Side-chain choices for a minibinder against a Streptomyces Aha1-like protein

The chemical problem at this site was to cover exposed nonpolar side chains while accommodating the charged residues, histidines and loop backbone scattered among them. The target was the Activator of Hsp90 ATPase homologue 1/2-like C-terminal domain-containing protein from Streptomyces, and the binder was a 70-residue miniprotein with three helices. All structures and binding effects described here were computed, not measured.

Target sequence: MATTEATAPDPPADGHVGDPVPGVRHDTFTVGLHLAAPASAVFEAFADTSIRRRWSKLPGRHVSYENDFTVGGGETASSLFPVPGAAPERLGYESRYLDITPDSRIVYTYTARVDDVPRWTSLVTVELLPEAAGTQLRWVEQAAFLTASAEPDHDLPHLRGATRLRLNGLAAALRPGPGRAG

Starting binder: MIEGVDFDDISEVLFYADLLFASKIRNGLAKGKTLKELYREALEYVKPYMSPDQYREVKKELEEFLKFRR

Structure prediction before any mutation:
Amino acid sequence: MATTEATAPDPPADGHVGDPVPGVRHDTFTVGLHLAAPASAVFEAFADTSIRRRWSKLPGRHVSYENDFTVGGGETASSLFPVPGAAPERLGYESRYLDITPDSRIVYTYTARVDDVPRWTSLVTVELLPEAAGTQLRWVEQAAFLTASAEPDHDLPHLRGATRLRLNGLAAALRPGPGRAG
Amino acid sequence: MIEGVDFDDISEVLFYADLLFASKIRNGLAKGKTLKELYREALEYVKPYMSPDQYREVKKELEEFLKFRR
């Protein structure tokens, strides 16, 4: 119970405004992407584990990935990420699906961890909007940065950028060769 | 070669480079460096694992990505 003693406050000093106690930083971002595929195919890239792991996998050694794509289920992923000149980092990702409307909407939370330290947790709303020539994907993410990096001003731009990179991988995963039956 | 990274997949290489950037931030190895310098260091680390044509494409894609962040 050492953490309880370390966090046992004196009565809160409510007048301690601006104290550098590292509070959880919150932000919301949106990424839009046009995909040259019908909404059902885009939806399957989230629902079908073999497709999802092609664009949403953790790099590194000893990759583990499980996905229970149902409301109340979730994803669990881990890997050992090689870092030049340092010990490898154990990456962790856990999610939980809150709402699934087939071909249309997926709402889930996830937490990203490095070496068992939760770095951020997010609520993600993915909407798939059919268009005449494909699907508009709208990704809205509300993030809480639980453990600030050494450069906290990079945390949100990094997450938004990494999300864009992952969604570019989604576009690539939607173009499997015609011999693939799945 | 870096185990667990498919260097024939440009998206995977870019994602790996971005995670190296994030690791440098977490470990306090980024102080005094610009965002551009940090991504260049990640690119230099991955460069030996790619052909010159692949590296040129990865570098081009990362430079476009940096415009989006800034």

Each round made one or two replacements in the best design so far, beginning with this binder.

1. I25Y and A30G were made together. Binder I25, in the first helix, lay against target E151 and H154, while loop residue A30 only grazed E151. With both replacements made, binding was predicted to be comparable. Y25 kept both partners and also reached target S149 and H158, and G30 stayed marginal. Small losses elsewhere may have offset the ring's wider reach. Neither replacement was kept.

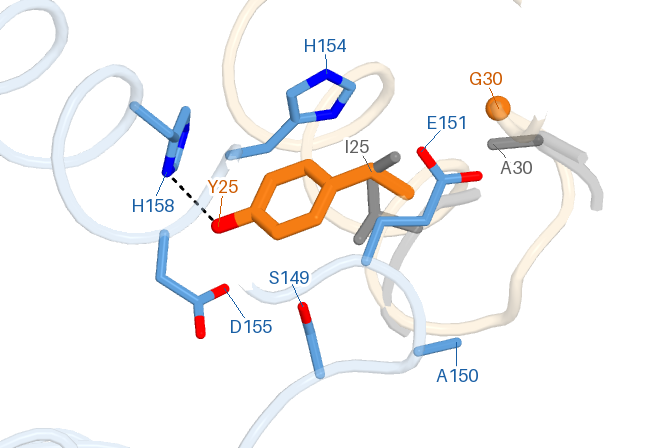
I25Y and A30G near target S149, E151, H154 and H158, with old side chains gray, new ones orange and target residues blue. Each close-up shows one of several predicted models, with close polar atoms joined by dashes; a bond that most other predictions lack is treated as absent in the text.

2. D18G and R26I changed two charged residues in the first helix. D18 had hydrogen-bonded to target H158 and touched L165. R26 had formed a salt bridge with target E89 and rested against V114 and the like-charged R119. The takeaway for the pair was that predicted binding deteriorated. The variant could not be placed reliably, so the loss of polar partners was only a plausible cause.

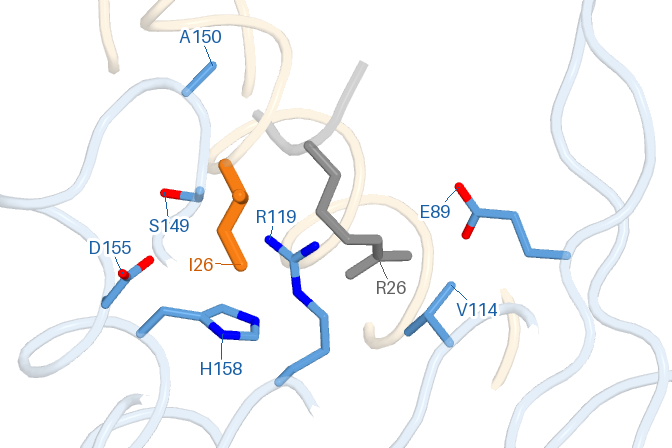
R26I laid onto the earlier design's pose, near target E89, V114 and R119.

3. D18Y put an aromatic ring where the aspartate had met target H158 and L165. Against the target, this made for a worse binder in the prediction. No dependable bound structure emerged. Tyrosine can hydrogen-bond, but it probably could not stand in for a short carboxylate beside the histidine.

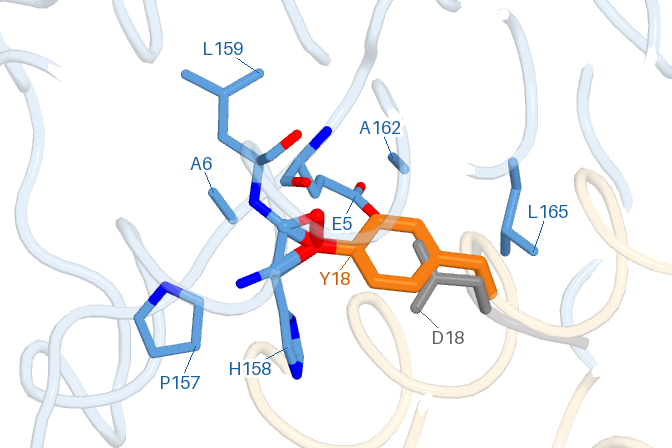
D18Y with target P157, H158, A162 and L165.

4. E3Y and L14P altered a loop residue that touched target R61 and a first-helix residue that touched target L165. The variant was expected to be less able to bind, and its position on the target was uncertain. Proline lacks the backbone NH that a helix needs, making it the natural suspect, although its effect was not separated from that of E3Y.

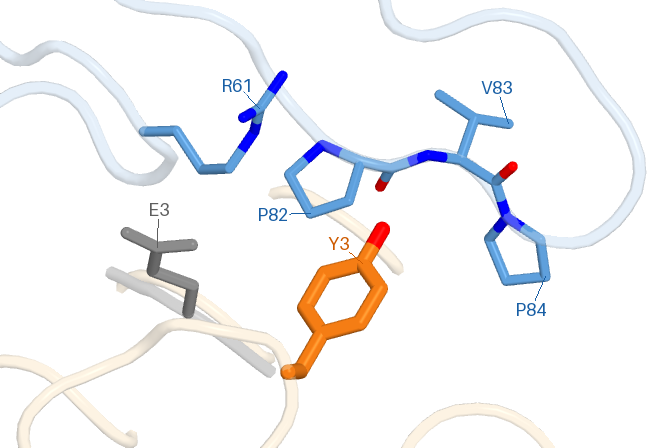
E3Y overlaid on the earlier design's pose, beside target R61, P82 and P84.

5. R26M came with F65Y. R26 had contacted target E89, V114 and R119, and F65, in the third helix, had covered target G161 and L165. With these replacements, modelled binding was poorer, and no trustworthy contacts could be read. Methionine could not keep the salt bridge, and the tyrosine hydroxyl may have lacked a partner. Either could have been responsible.

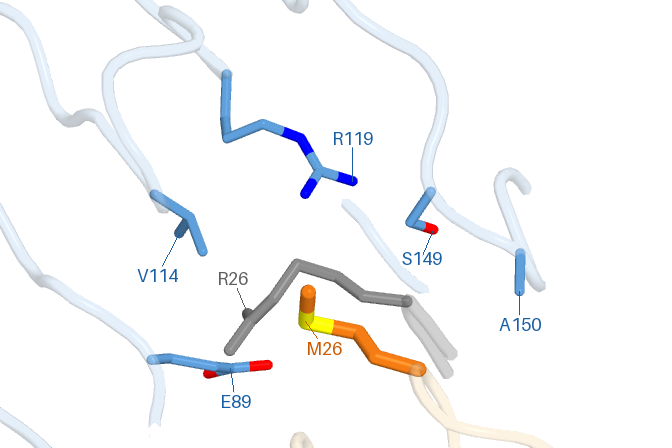
R26M among target E89, V114 and R119.

6. D18G, this time alone, removed the side chain that bonded to target H158 and leaned on L165. The computed takeaway was that binding deteriorated, with no well-defined complex. Glycine can loosen a helix, but since tyrosine also fared worse here, the simplest shared explanation was the missing carboxylate.

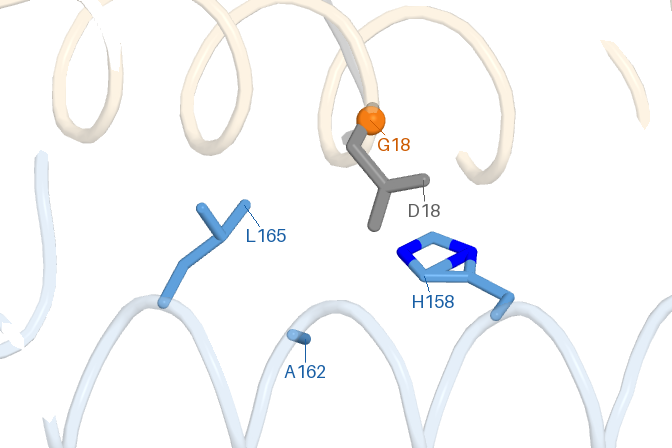
D18G facing target H158, A162 and L165.

7. Y16K replaced a first-helix tyrosine that lay on target P59 and F81 and hydrogen-bonded to the backbone of P82. It made for a worse predicted binder, whose placement remained unresolved. A flexible, charged lysine was presumably a poor substitute for a flat ring against proline and phenylalanine.

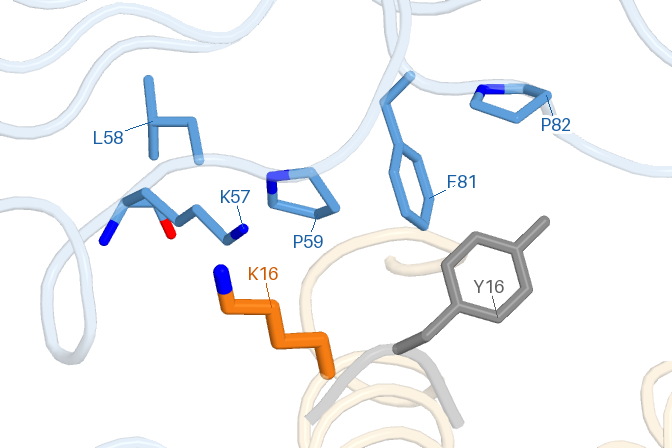
Y16K superimposed on the earlier design's pose, with target P59, F81 and P82.

8. F15E changed the neighboring binder residue, whose ring touched target P59 and R166. The variant was predicted to be less able to bind. There was no reliable structure to show whether glutamate reached R166. Any attraction to that arginine probably failed to repay the cost of losing the ring and partly burying a charge.

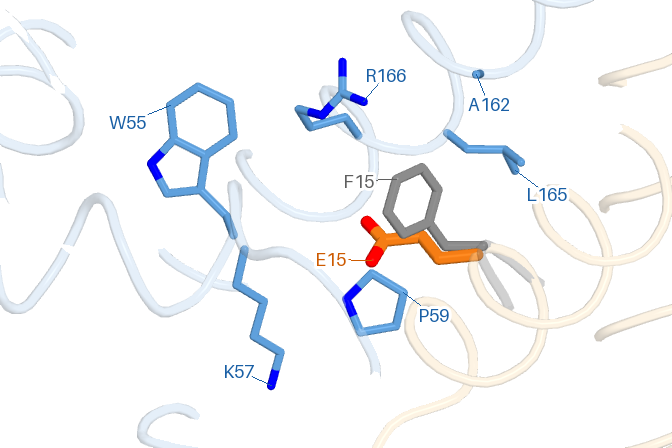
F15E with target W55, P59, L165 and R166.

9. G28I added a branched side chain to a binder loop position that just brushed target A150. Once it was made, binding was expected to be poorer. The complex was uncertain, and glycine's faint contact did not explain the result. The loop may have needed backbone angles that isoleucine rarely adopts.

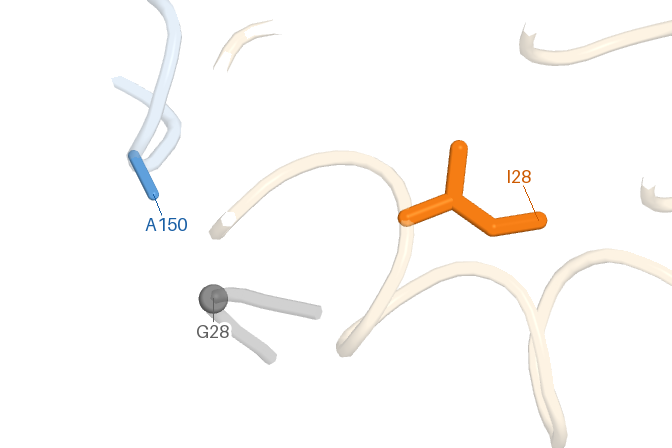
G28I placed on the earlier design's pose, next to target A150.

10. G4S changed another loop glycine, which skimmed target P59 and G60. Here the takeaway was that predicted binding held steady. S4 settled against target G60 and binder F15 gained contact with target L165, while binder Y16 lost its hydrogen bond to target P82. These shifts may have cancelled out, and the serine was not carried forward.

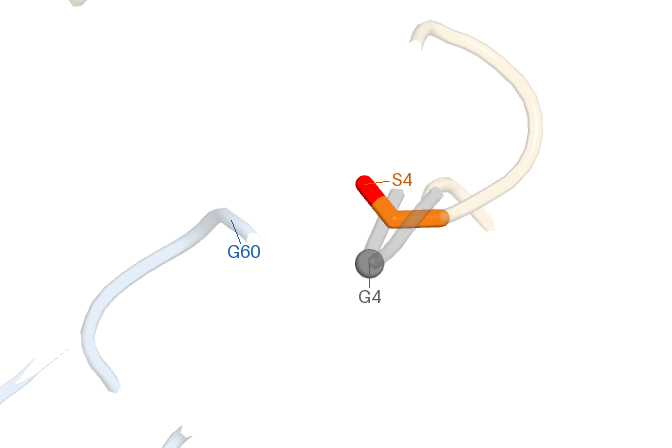
G4S beside target G60.

11. S11L enlarged a first-helix serine that scarcely reached target N168 and G169. The replacement made for a worse binder in the model, with no convincing bound arrangement. Leucine's branched end may have fitted badly against the target helix.

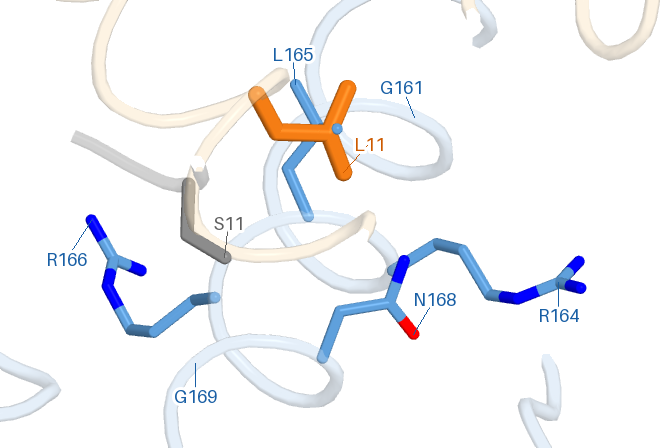
S11L laid onto the earlier design's pose, opposite target L165, N168 and G169.

12. L19K swapped out a first-helix leucine that sat against target P59 and F81. This was expected to leave the binder less able to bind, and the new contacts could not be established. As with Y16K, the likely trouble was a charge on a nonpolar patch. The starting binder remained the best design so far.

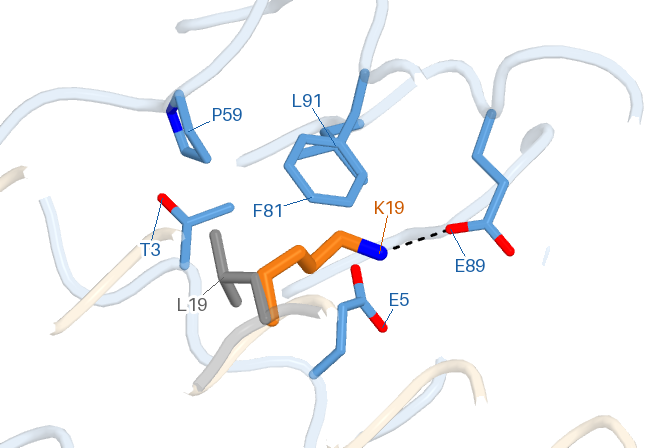
L19K near target P59, F81, E89 and L91.

13. R69L replaced a third-helix arginine that lay on target P157 and H158 and hydrogen-bonded to their backbone. With this replacement, binding was predicted to be far better. L69 itself only grazed target G161. Elsewhere, binder L35 met target P157, binder D18 closed up on H158, and the backbone of binder K33 bonded to H154, while binder A22 and S23 lost some contact. Removing the long arginine may have let the binder seat differently. R69L was carried forward.

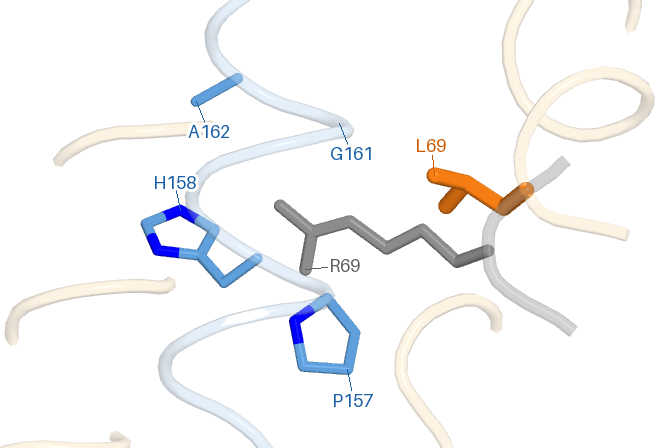
R69L with target P157, H158, G161 and A162.

14. S11M and S23R were added in the first helix. In the best design so far, S11 hardly touched target G169 and A172, and S23 hydrogen-bonded to target E89. The takeaway was a large improvement in predicted binding. M11 lay along target L165, N168 and G169, while R23 touched V83 and formed a salt bridge with E89. Backbone hydrogen bonds also appeared from binder R26 and K31 to target A150 and E151, respectively. Unbranched methionine may have fitted where leucine had not, and arginine suited the acidic partner, but the background had changed and neither replacement was tried alone. Both were kept.

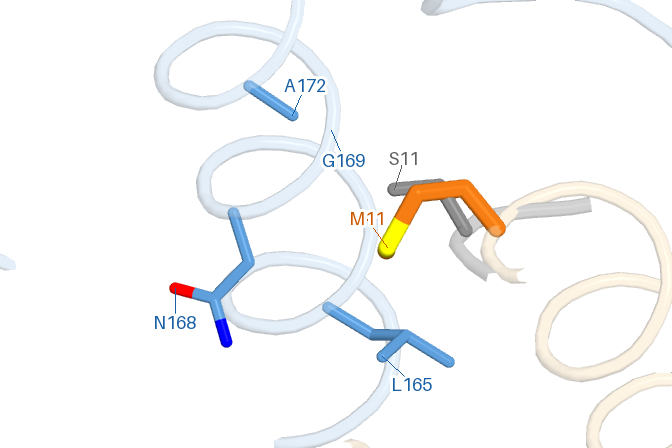
S11M alongside target L165, N168, G169 and A172.

15. R26L and N27I made the end of the first helix more hydrophobic. R26 had paired with target E89, touched V114 and R119, and shared a backbone hydrogen bond with A150, which N27 only brushed. The pair made for a far worse predicted binder, with no credible placement. Every variant lacking R26 had fared worse, suggesting that its salt bridge mattered, though each carried a second change. Neither replacement was retained.

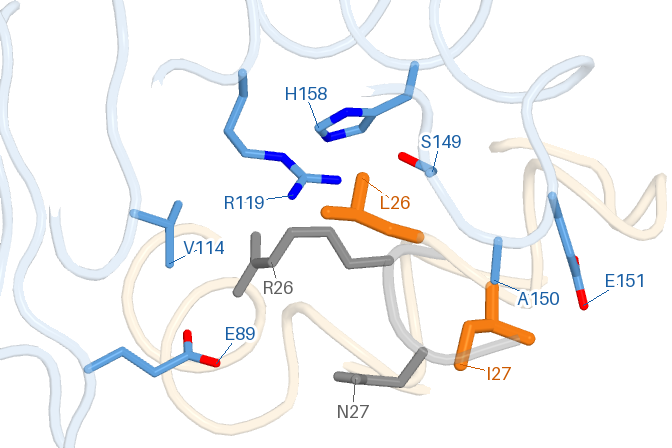
R26L and N27I overlaid on the earlier design's pose, with target E89, V114, R119 and A150.

16. F21V shortened a first-helix side chain that rested on target H158. The variant was predicted to be better able to bind. V21 hardly reached H158, and binder D18 lost some contact with it. However, binder E3 gained a salt bridge with target R61, binder F15 gained contact with P59, and the backbone of binder L29 bonded to E151. Less bulk may have allowed a better fit at both ends of the helix. F21V was kept.

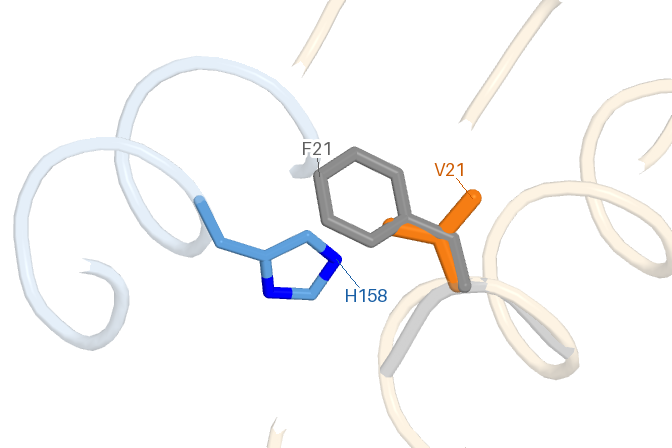
F21V next to target H158.

The best design overall carried S11M, F21V, S23R and R69L. It was predicted to bind far better than the start, and its interface was modelled with confidence.

Final binder: MIEGVDFDDIMEVLFYADLLVARKIRNGLAKGKTLKELYREALEYVKPYMSPDQYREVKKELEEFLKFLR

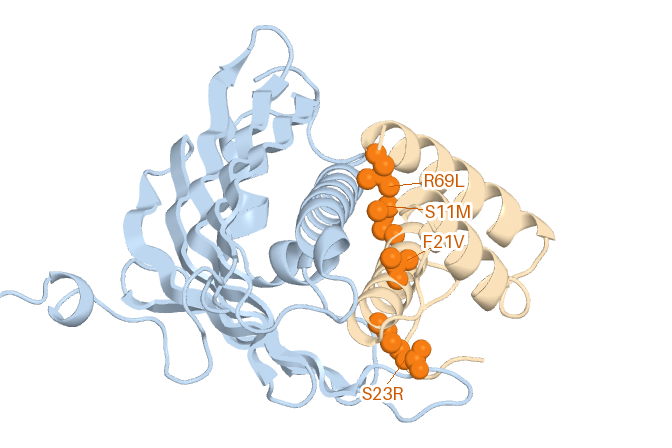
The whole final complex, with the target pale blue, the binder pale orange and the side chains that differ from the start as orange spheres.

For this target, the predictions favored an interface carried mainly by the binder's first helix. Aromatic F15 and Y16 and aliphatic L19 covered the target surface around P59 and F81, and a charged replacement at each was disfavored. Binder L14 and F65 supplied nonpolar contact with target L165, though neither was changed alone. Among the polar positions, the models preferred a short acid at binder 18 for target H158. Paired replacements gave less direct support for arginines at binder 23 and 26 beside target E89, and for a flexible methionine at binder 11.

Near target P157 and H158, the predictions favored smaller aliphatic side chains, valine at binder 21 and leucine at 69, even at the cost of direct contacts. They argued against giving up D18, putting isoleucine in place of loop G28 or using leucine at 11, and more tentatively against a proline in the first helix or a hydrophobic substitute for R26.